Q: What is the target, and where on it does the binder sit?

A: It is the VPS37 C-terminal domain-containing protein from common ragweed, Ambrosia artemisiifolia, and the chain used may be one domain of it. VPS37 proteins belong to ESCRT-I, a complex that sorts membrane cargo. The site is mostly helical. Greasy target residues (L56, L57, L63, F66, V67, V75, L82, L85) sit among charged and polar ones: E50 and H53 towards one end, then K59, K71, R74, H78 and K79, with the aromatic Y70 in between.

Q: These are the sequences to start from, the second being a 94-residue minibinder.
Target: MIIRTSELASAQEKLNDLTKQKAEILKSYSPGSLLHKLQESMDKTDEESETLHQQLLDKEIDLATFVQRYKKLRVVYHKRALTHLAAKTSVVG
Starting binder: MKKLFKIFFELIKIIKKEKKKIKKSVKISGIEGKMFKAIFEAIFNEDEKPAIAKYKGNPELLISILFFFDLLKLLKRVFERIIKKIKKKKKKKK

Structure prediction before any mutation:
């Protein structure tokens, strides 16, 4: 019986600590700051995609290599764009 | 010039492969087919953000469709570069 009460107290302490960590993270990453960081990341990924495109046209890489790398960059871009759009909708709402 | 045409036609092959993969994934999903048709039409009209914001289905399938349209845009850019080179060649010979 006492062991179960001790486990509940320990679990509550962990939850309180995680809640404090969450609050610290939210303080550091305000909604506007998060949207700005996501947009910067998307812009950087676009720059990398343009560099790959120029390397393909300048024949510095072959098409198979280009497609493999381009897909990785575009997948990352689209994941961040979907997150950005969802965050923007949540902030407004 | 010759290598740009090779890139162009090889891209068409890659785009056809991606289209087949998306068709299979949409068919397996079933219910998402109407949503993807709406997204496809919105991308074609360059107004995809509202349709994407309403999308509630599989995000990995949506990302595959968006990549397919990235490849279509790339194909257009390669074609435009070919056209620019043809115009440059005509000006030099005059």
């Amino acid at each position: 019986m006492i062991i179960r009460t001790s486990e509940l107290a320990s679990a509550q302490e962990k939850l309180n600590d995680l809640t404090k960590q969450k609050a610290e993270i939210l303080k550091s990453y305000s909604p506007g700051s998060l949207l700005h960081k996501l947009q910067e990341s998307m812009d950087k990924t676009d720059e990398e995609s343009e560099t790959l495109h120029q390397q393909l046209l300048d024949k510095e890489i072959d098409l198979a290599t280009f497609v493999q790398r381009y897909k990785k960059l575009r997948v990352v871009y689209h994941k961040r764009a979907l997150t950005h759009l969802a965050a923007k909708t949540s902030v407004v709402g | 010039m010759k290598k740009l045409f090779k890139i162009f036609f090889e891209l068409i092959k890659i785009i056809k492969k991606e289209k087949k993969k998306i068709k299979k994934s949409v068919k397996i999903s079933g219910i998402e087919g109407k949503m993807f048709k709406a997204i496809f039409e919105a991308i074609f009209n360059e107004d995809e953000k509202p349709a994407i914001a309403k999308y509630k289905g599989n995000p990995e399938l949506l990302i595959s469709i968006l990549f397919f349209f990235d490849l279509l845009k790339l194909l257009k850019r390669v074609f435009e570069r070919i056209i620019k080179k043809i115009k440059k060649k005509k000006k030099k010979k005059k």
How are the replacements judged?

A: By computation alone: a structure prediction model scores the modelled interface, and each verdict on binding comes from that, not from an experiment. Whether any of these designs really binds is unknown. Each round changes the parent sequence, meaning the best design so far.

Q: The first round is L74→F. The binder's L74, on helix 4, rests against the target's H53 and F66. How is the predicted favourability of binding affected?

A: It goes up, so F74 joins the parent sequence. The new side chain keeps H53 and F66 and adds the target's L56. A likely reason is size: a phenylalanine ring covers more greasy surface than leucine does.

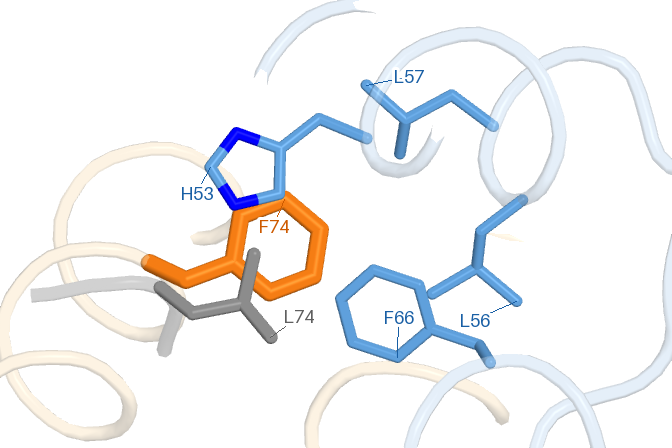
Close-up of L74→F with the target's H53, L56, L57 and F66; the old side chain is gray, the new one orange and the target's residues blue. Each close-up shows one of several predicted models, with close polar atoms joined by dashes; some don't hold up in repeat predictions, and the text doesn't count them.

Q: Next is E18→Q. The binder's E18, on helix 1, only grazes the target's K71. Is the binder predicted to attach better than before?

A: No, about as before, and E18 stays in the parent sequence. Q18 has no steady contact with the target. Since the glutamate has so little contact to begin with, removing its charge probably costs little.

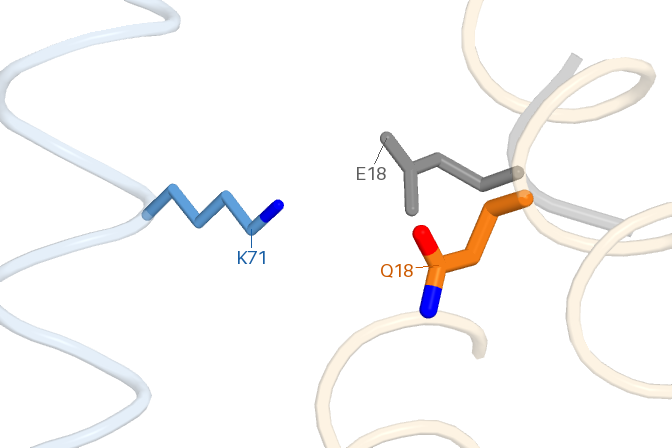
Close-up of E18→Q with the target's K71.

Q: This round pairs E10→D with F67→M. The binder's E10, on helix 1, lies against the target's L63; its F67, on helix 4, covers the target's Y70, K71 and R74. Keep the variant or drop it?

A: Either way; predicted binding doesn't shift, so the parent sequence is unchanged. D10 still meets L63. M67 holds on to K71 and R74 but loses Y70, while the binder's E18 forms a salt bridge with K71. Methionine is also greasy and fairly large, which may be why the swap is tolerated.

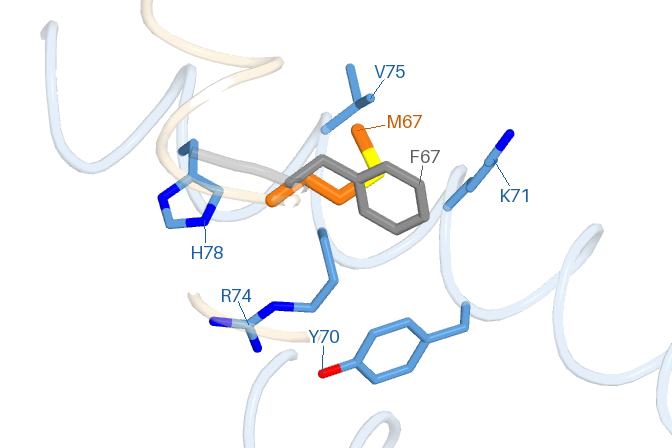
Close-up of F67→M with the target's Y70, K71, R74, V75 and H78.

Q: Now E10→D comes with E18→Y. In the parent, E10 lies against the target's L63 and E18 only brushes K71. Is this predicted to strengthen or weaken binding?

A: Neither; predicted binding stays about the same, and the parent sequence stands. D10 now has only a light touch on L63, and Y18 makes slight contact with the target's V67 and K71. The tyrosine brings an aromatic ring, but it finds little to rest on.

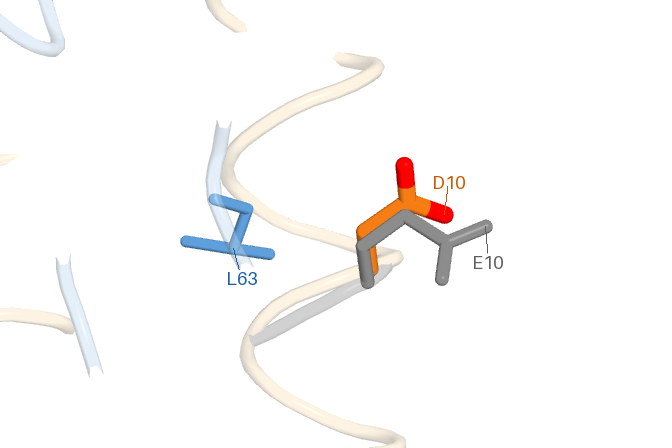
Close-up of E10→D with the target's L63.

Q: The next round is L4→V, near the start of helix 1, where the binder's L4 has a marginal contact with the target's L57. What happens to the predicted favourability of binding?

A: It is unaffected, and L4 remains. V4 loses the steady touch on L57. Valine is shorter than leucine, and the contact given up is a slight one.

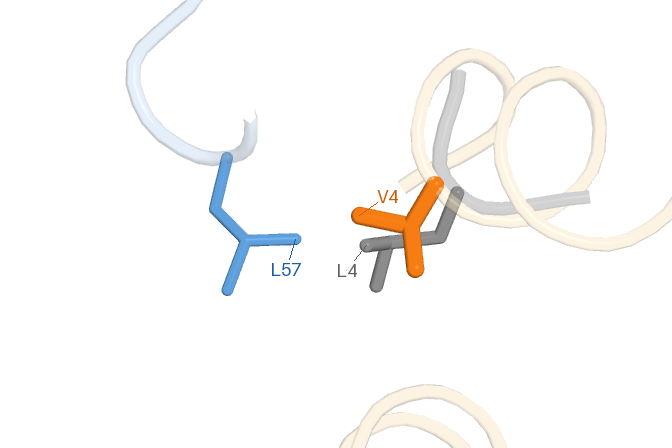
Close-up of L4→V with the target's L57.

Q: Two helix 4 residues change together here: D70→W and R77→N. The binder's D70 meets the target's Y70 and R74, with a salt bridge to R74 and a hydrogen bond to H78. Its R77 has a salt bridge with the target's E50 and a hydrogen bond to H53. Does the model expect better attachment?

A: No, it expects much poorer attachment, and the parent sequence is kept. The model finds no placement it trusts, so the new contacts can't be read. Both replacements remove a charge that pairs with an opposite one on the target, which may explain the drop, but the round can't divide the blame.

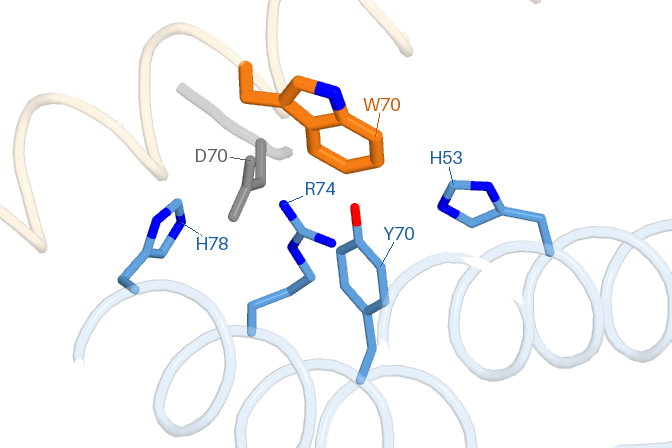
Close-up of D70→W, with the variant laid onto the earlier design's pose, and the target's H53, Y70, R74 and H78.

Q: Another pair, this time on helix 1: E10→K and L11→R. E10 lies against the target's L63, and L11 just reaches the same leucine. Keep it or drop it?

A: Drop it; predicted binding suffers badly, and the parent sequence stays. Again there is no dependable pose to read contacts from. Two positive charges arrive beside a greasy leucine, on a target surface that already carries several lysines, so repulsion is a plausible cause. Which replacement matters more is unclear.

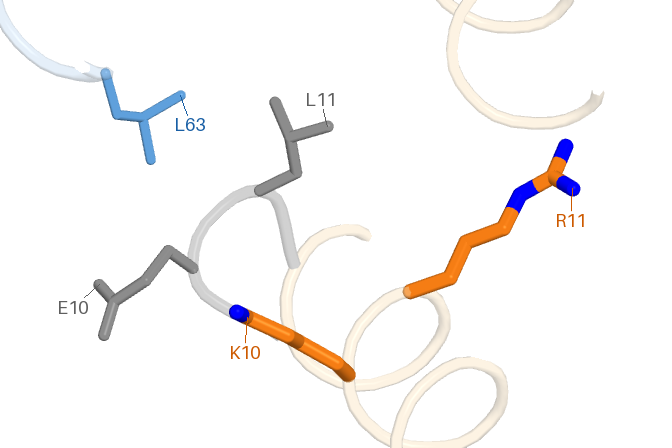
Close-up of E10→K and L11→R, with the variant laid onto the earlier design's pose, and the target's L63.

Q: The following round joins K3→Y, on helix 1, to R77→K, on helix 4. The binder's K3 lies against the target's K59, like charge near like charge. R77 pairs with E50 and hydrogen-bonds to H53. Stronger or weaker?

A: Predicted to strengthen binding, so Y3 and K77 both enter the parent sequence. Y3 rests on the target's L56, L57 and K59, and its side chain hydrogen-bonds to the backbone of L56. K77 keeps the salt bridge with E50 but not the bond to H53. Replacing a lysine that faces another lysine with an aromatic probably helps, though the two changes aren't separated.

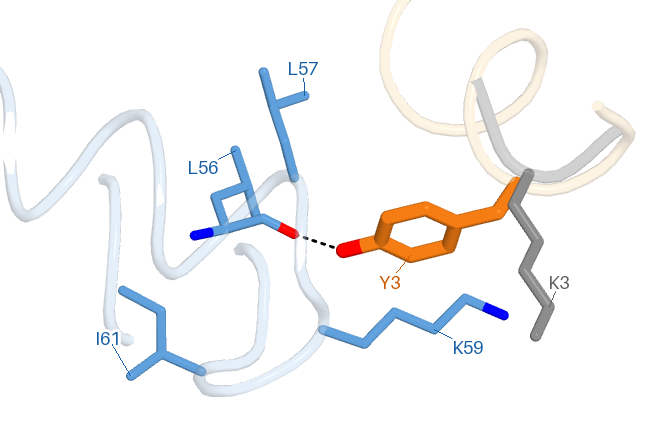
Close-up of K3→Y with the target's L56, L57, K59 and I61.

Q: I28→K and F67→Y come next. The binder's I28, on helix 1, has no steady contact with the target, while F67 covers the target's Y70, K71 and R74. How does the predicted favourability of binding respond?

A: It goes up, and K28 and Y67 are carried forward. K28 still touches nothing steadily, and Y67 keeps the same three neighbours as F67. The contacts therefore don't explain the gain, nor show which replacement brings it.

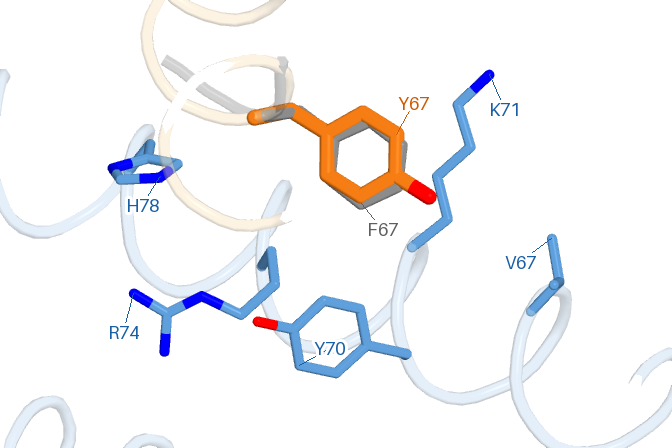
Close-up of F67→Y with the target's V67, Y70, K71, R74 and H78.

Q: E10→Q is tried alone. The binder's E10 still lies against the target's L63. Does the variant attach better, by the model's reckoning?

A: No, about as before, so E10 stays. Q10 keeps the contact with L63. Glutamine is nearly the size of glutamate, and a leucine neighbour offers no charge to pair with, so losing the negative charge seems to matter little.

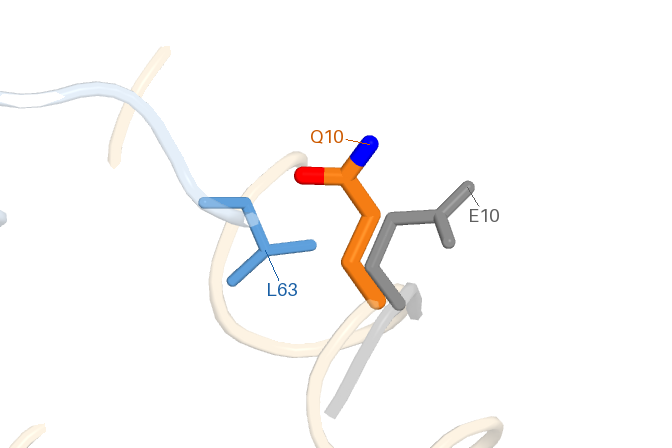
Close-up of E10→Q with the target's L63.

Q: This round takes V26→A, on helix 1, with N45→K, on helix 2. Neither binder residue has steady contact with the target. Keep or drop?

A: Either way; predicted binding doesn't shift, and the parent sequence is unchanged. A26 and K45 stay clear of the target too, which fits the flat result.

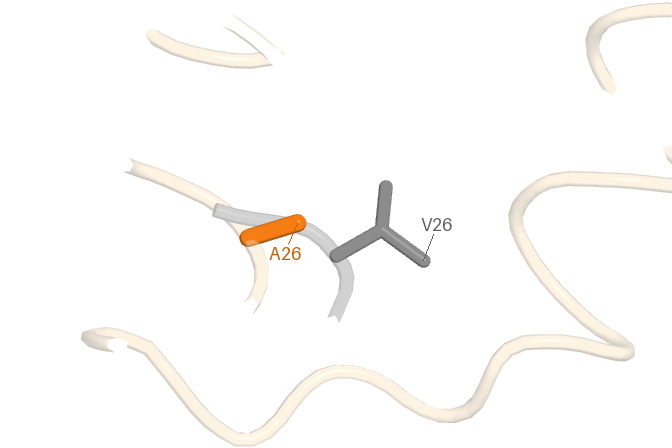
Close-up of V26→A, with no target residue close enough to be drawn.

Q: Then I7→L, on helix 1, with K88→A, far along helix 4. The binder's I7 sits on the target's L56; K88 has no steady contact. Is binding predicted to strengthen or weaken?

A: Neither; it is expected to stay about the same, and I7 and K88 remain. L7 still sits on L56, and A88 touches nothing steadily. Isoleucine and leucine are equally greasy and the same size, so either seems to suit this neighbour.

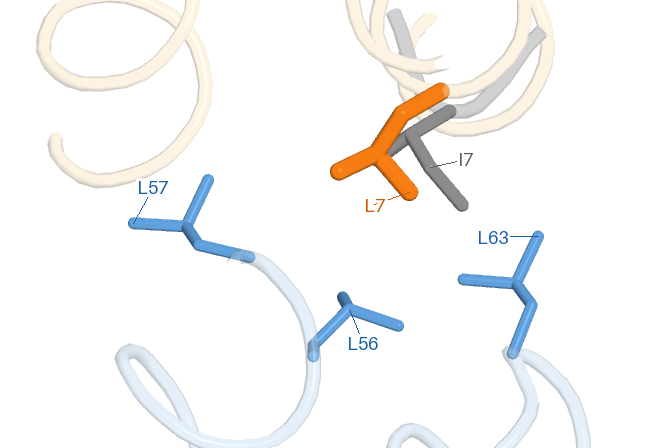
Close-up of I7→L with the target's L56, L57 and L63.

Q: I52→M, on helix 3, is joined with Y67→E, on helix 4. The binder's I52 rests on the target's L85, and Y67 covers Y70, K71 and R74. What becomes of the predicted favourability of binding?

A: It goes down, and by a lot; the parent sequence stays. M52 keeps L85, but E67 loses all three of Y67's neighbours and lies against the target's V75 instead. A glutamate might be expected to suit K71 and R74, yet no salt bridge appears. Loss of the aromatic ring is the likelier cause, though I52→M can't be cleared.

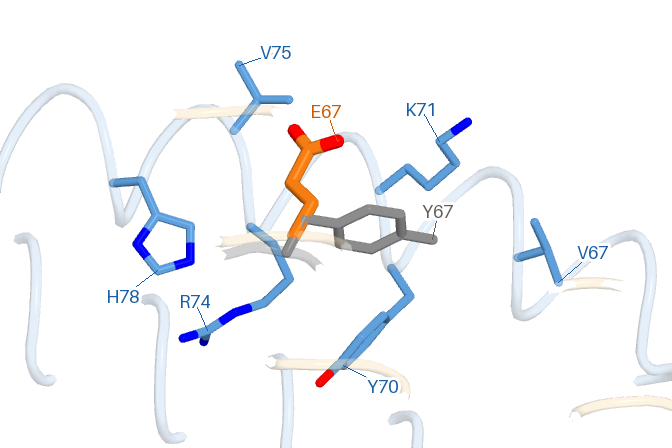
Close-up of Y67→E with the target's V67, Y70, K71, R74, V75 and H78.

Q: E18→Q returns, now with K77→E. In the current parent, the binder's E18 has a salt bridge with the target's K71, and K77 has one with E50. Does the model see better attachment?

A: No, about the same as before, so E18 and K77 stay. Q18 has no steady contact, and E77 puts like charge near E50. The binder's I14 gains contact with the target's V67, which may offset some of the loss, but the contacts don't fully explain such tolerance.

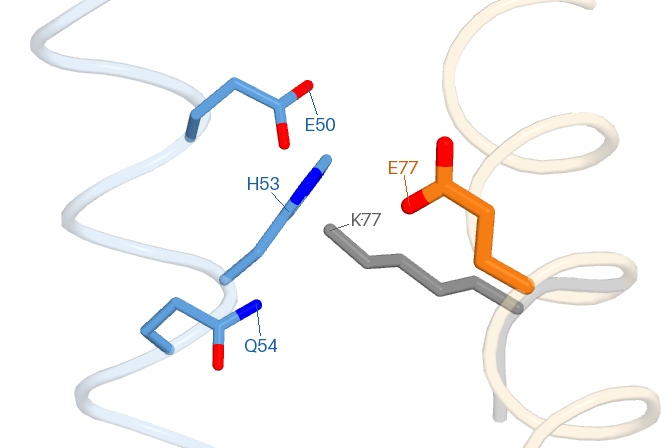
Close-up of K77→E with the target's E50, H53 and Q54.

Q: E10→M is paired with D70→E. E10 lies against the target's L63. D70 meets the target's Y70 and R74, with a salt bridge to R74 and a hydrogen bond to H78. Keep or drop?

A: Drop it; binding is predicted to suffer, and the parent sequence holds. M10 still meets L63. E70 keeps the salt bridge and the hydrogen bond but loses the target's Y70, and the binder's K77 loses its salt bridge with E50. The longer acid may fit less well here, but E10→M could share the blame.

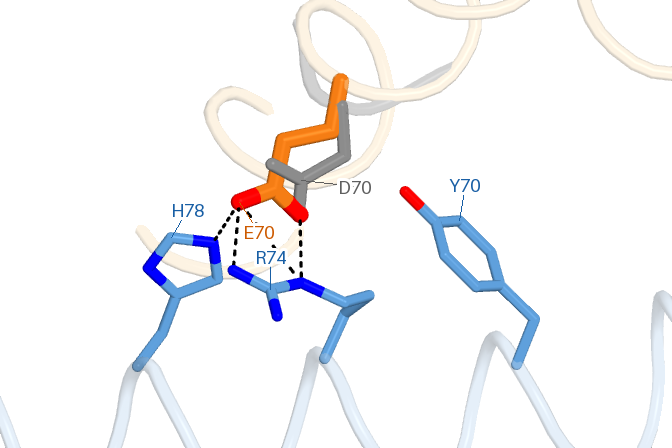
Close-up of D70→E with the target's Y70, R74 and H78.

Q: Next, I14→V, on helix 1, with Y67→D. The binder's I14 lightly touches the target's V67, and Y67 covers Y70, K71 and R74. Stronger or weaker?

A: Predicted to weaken binding, so I14 and Y67 stay. V14 makes fuller contact with the target's V67, but D67 keeps only R74. A small charged side chain can't cover what the tyrosine ring does, which probably outweighs the gain at V14.

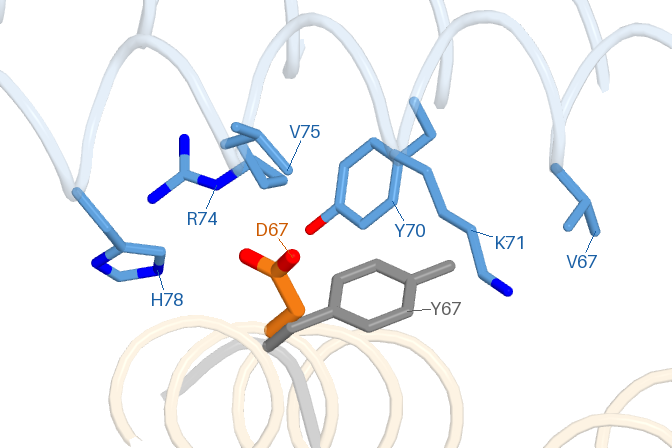
Close-up of Y67→D with the target's V67, Y70, K71, R74, V75 and H78.

Q: And K77→N with V78→Q, both on helix 4? The binder's K77 has its salt bridge with the target's E50, and V78 just touches L57. How is the predicted favourability of binding affected?

A: It drops sharply, and the parent sequence stands. N77 has no steady contact. Q78 gains a hydrogen bond to the target's H53, and I14 gains V67, but Y3 loses L56 and F74 loses L57. Putting a polar side chain in place of greasy V78 may disturb that greasy patch, though the pair can't be untangled.

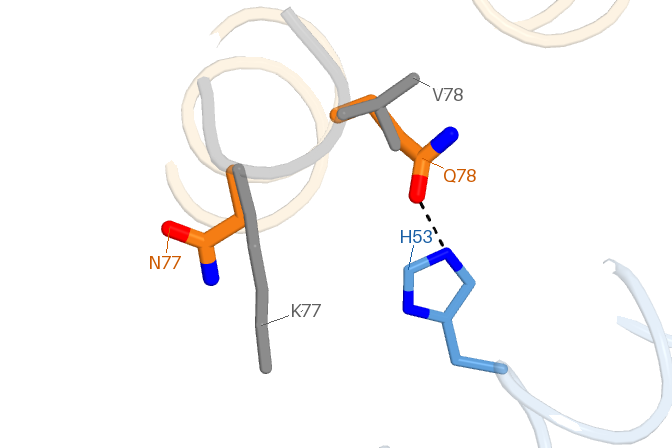
Close-up of V78→Q and K77→N, with the old binder laid onto the new pose, and the target's H53.

Q: Which design comes out best overall?

A: The parent sequence carrying K3→Y, I28→K, F67→Y, L74→F and R77→K. Its binding is predicted to be far better than the starting design's, with a confidently modelled interface.
Final binder: MKYLFKIFFELIKIIKKEKKKIKKSVKKSGIEGKMFKAIFEAIFNEDEKPAIAKYKGNPELLISILYFFDLLKFLKKVFERIIKKIKKKKKKKK

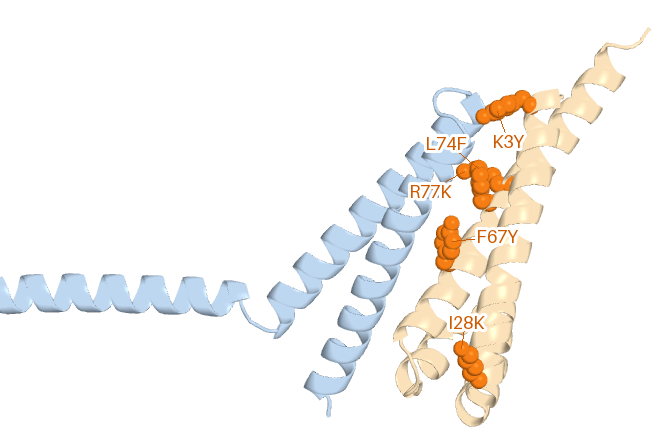
The whole final complex, with the target pale blue, the binder pale orange and the side chains that differ from the start as orange spheres.

Q: So what does this target want from a binder?

A: The predictions favor greasy and aromatic side chains on helices 1 and 4, with a few well-placed charges. Around the target's L56, L57 and F66, phenylalanine at 74 is the clearest gain, since it is tested alone. Tyrosine at 3 looks good too, though it arrives with R77→K. I7 suits L56, and leucine seems to serve as well. Further along, I52 and A53 meet the target's L85, while L62, I63 and L66 cover L82 and H78; that second group is never varied, so its importance is only inferred from contacts.

Position 67 wants a large side chain over the target's Y70, K71 and R74. Phenylalanine and tyrosine both fit and methionine is tolerated, while both acids coincide with losses, each alongside another change. At 70, aspartate is the best choice seen, facing R74 and H78; glutamate and tryptophan both fare worse, again in pairs.

Some positions are forgiving. At 10, glutamate, aspartate and glutamine do about equally well, while lysine and methionine appear only in pairs that lose. The charge at 18 seems dispensable. At 77, lysine's salt bridge with E50 looks useful but not clearly essential, since glutamate is tolerated there.

What to avoid, then, is added positive charge beside L63, an acid in place of the ring at 67, and, more tentatively, a polar residue at 78.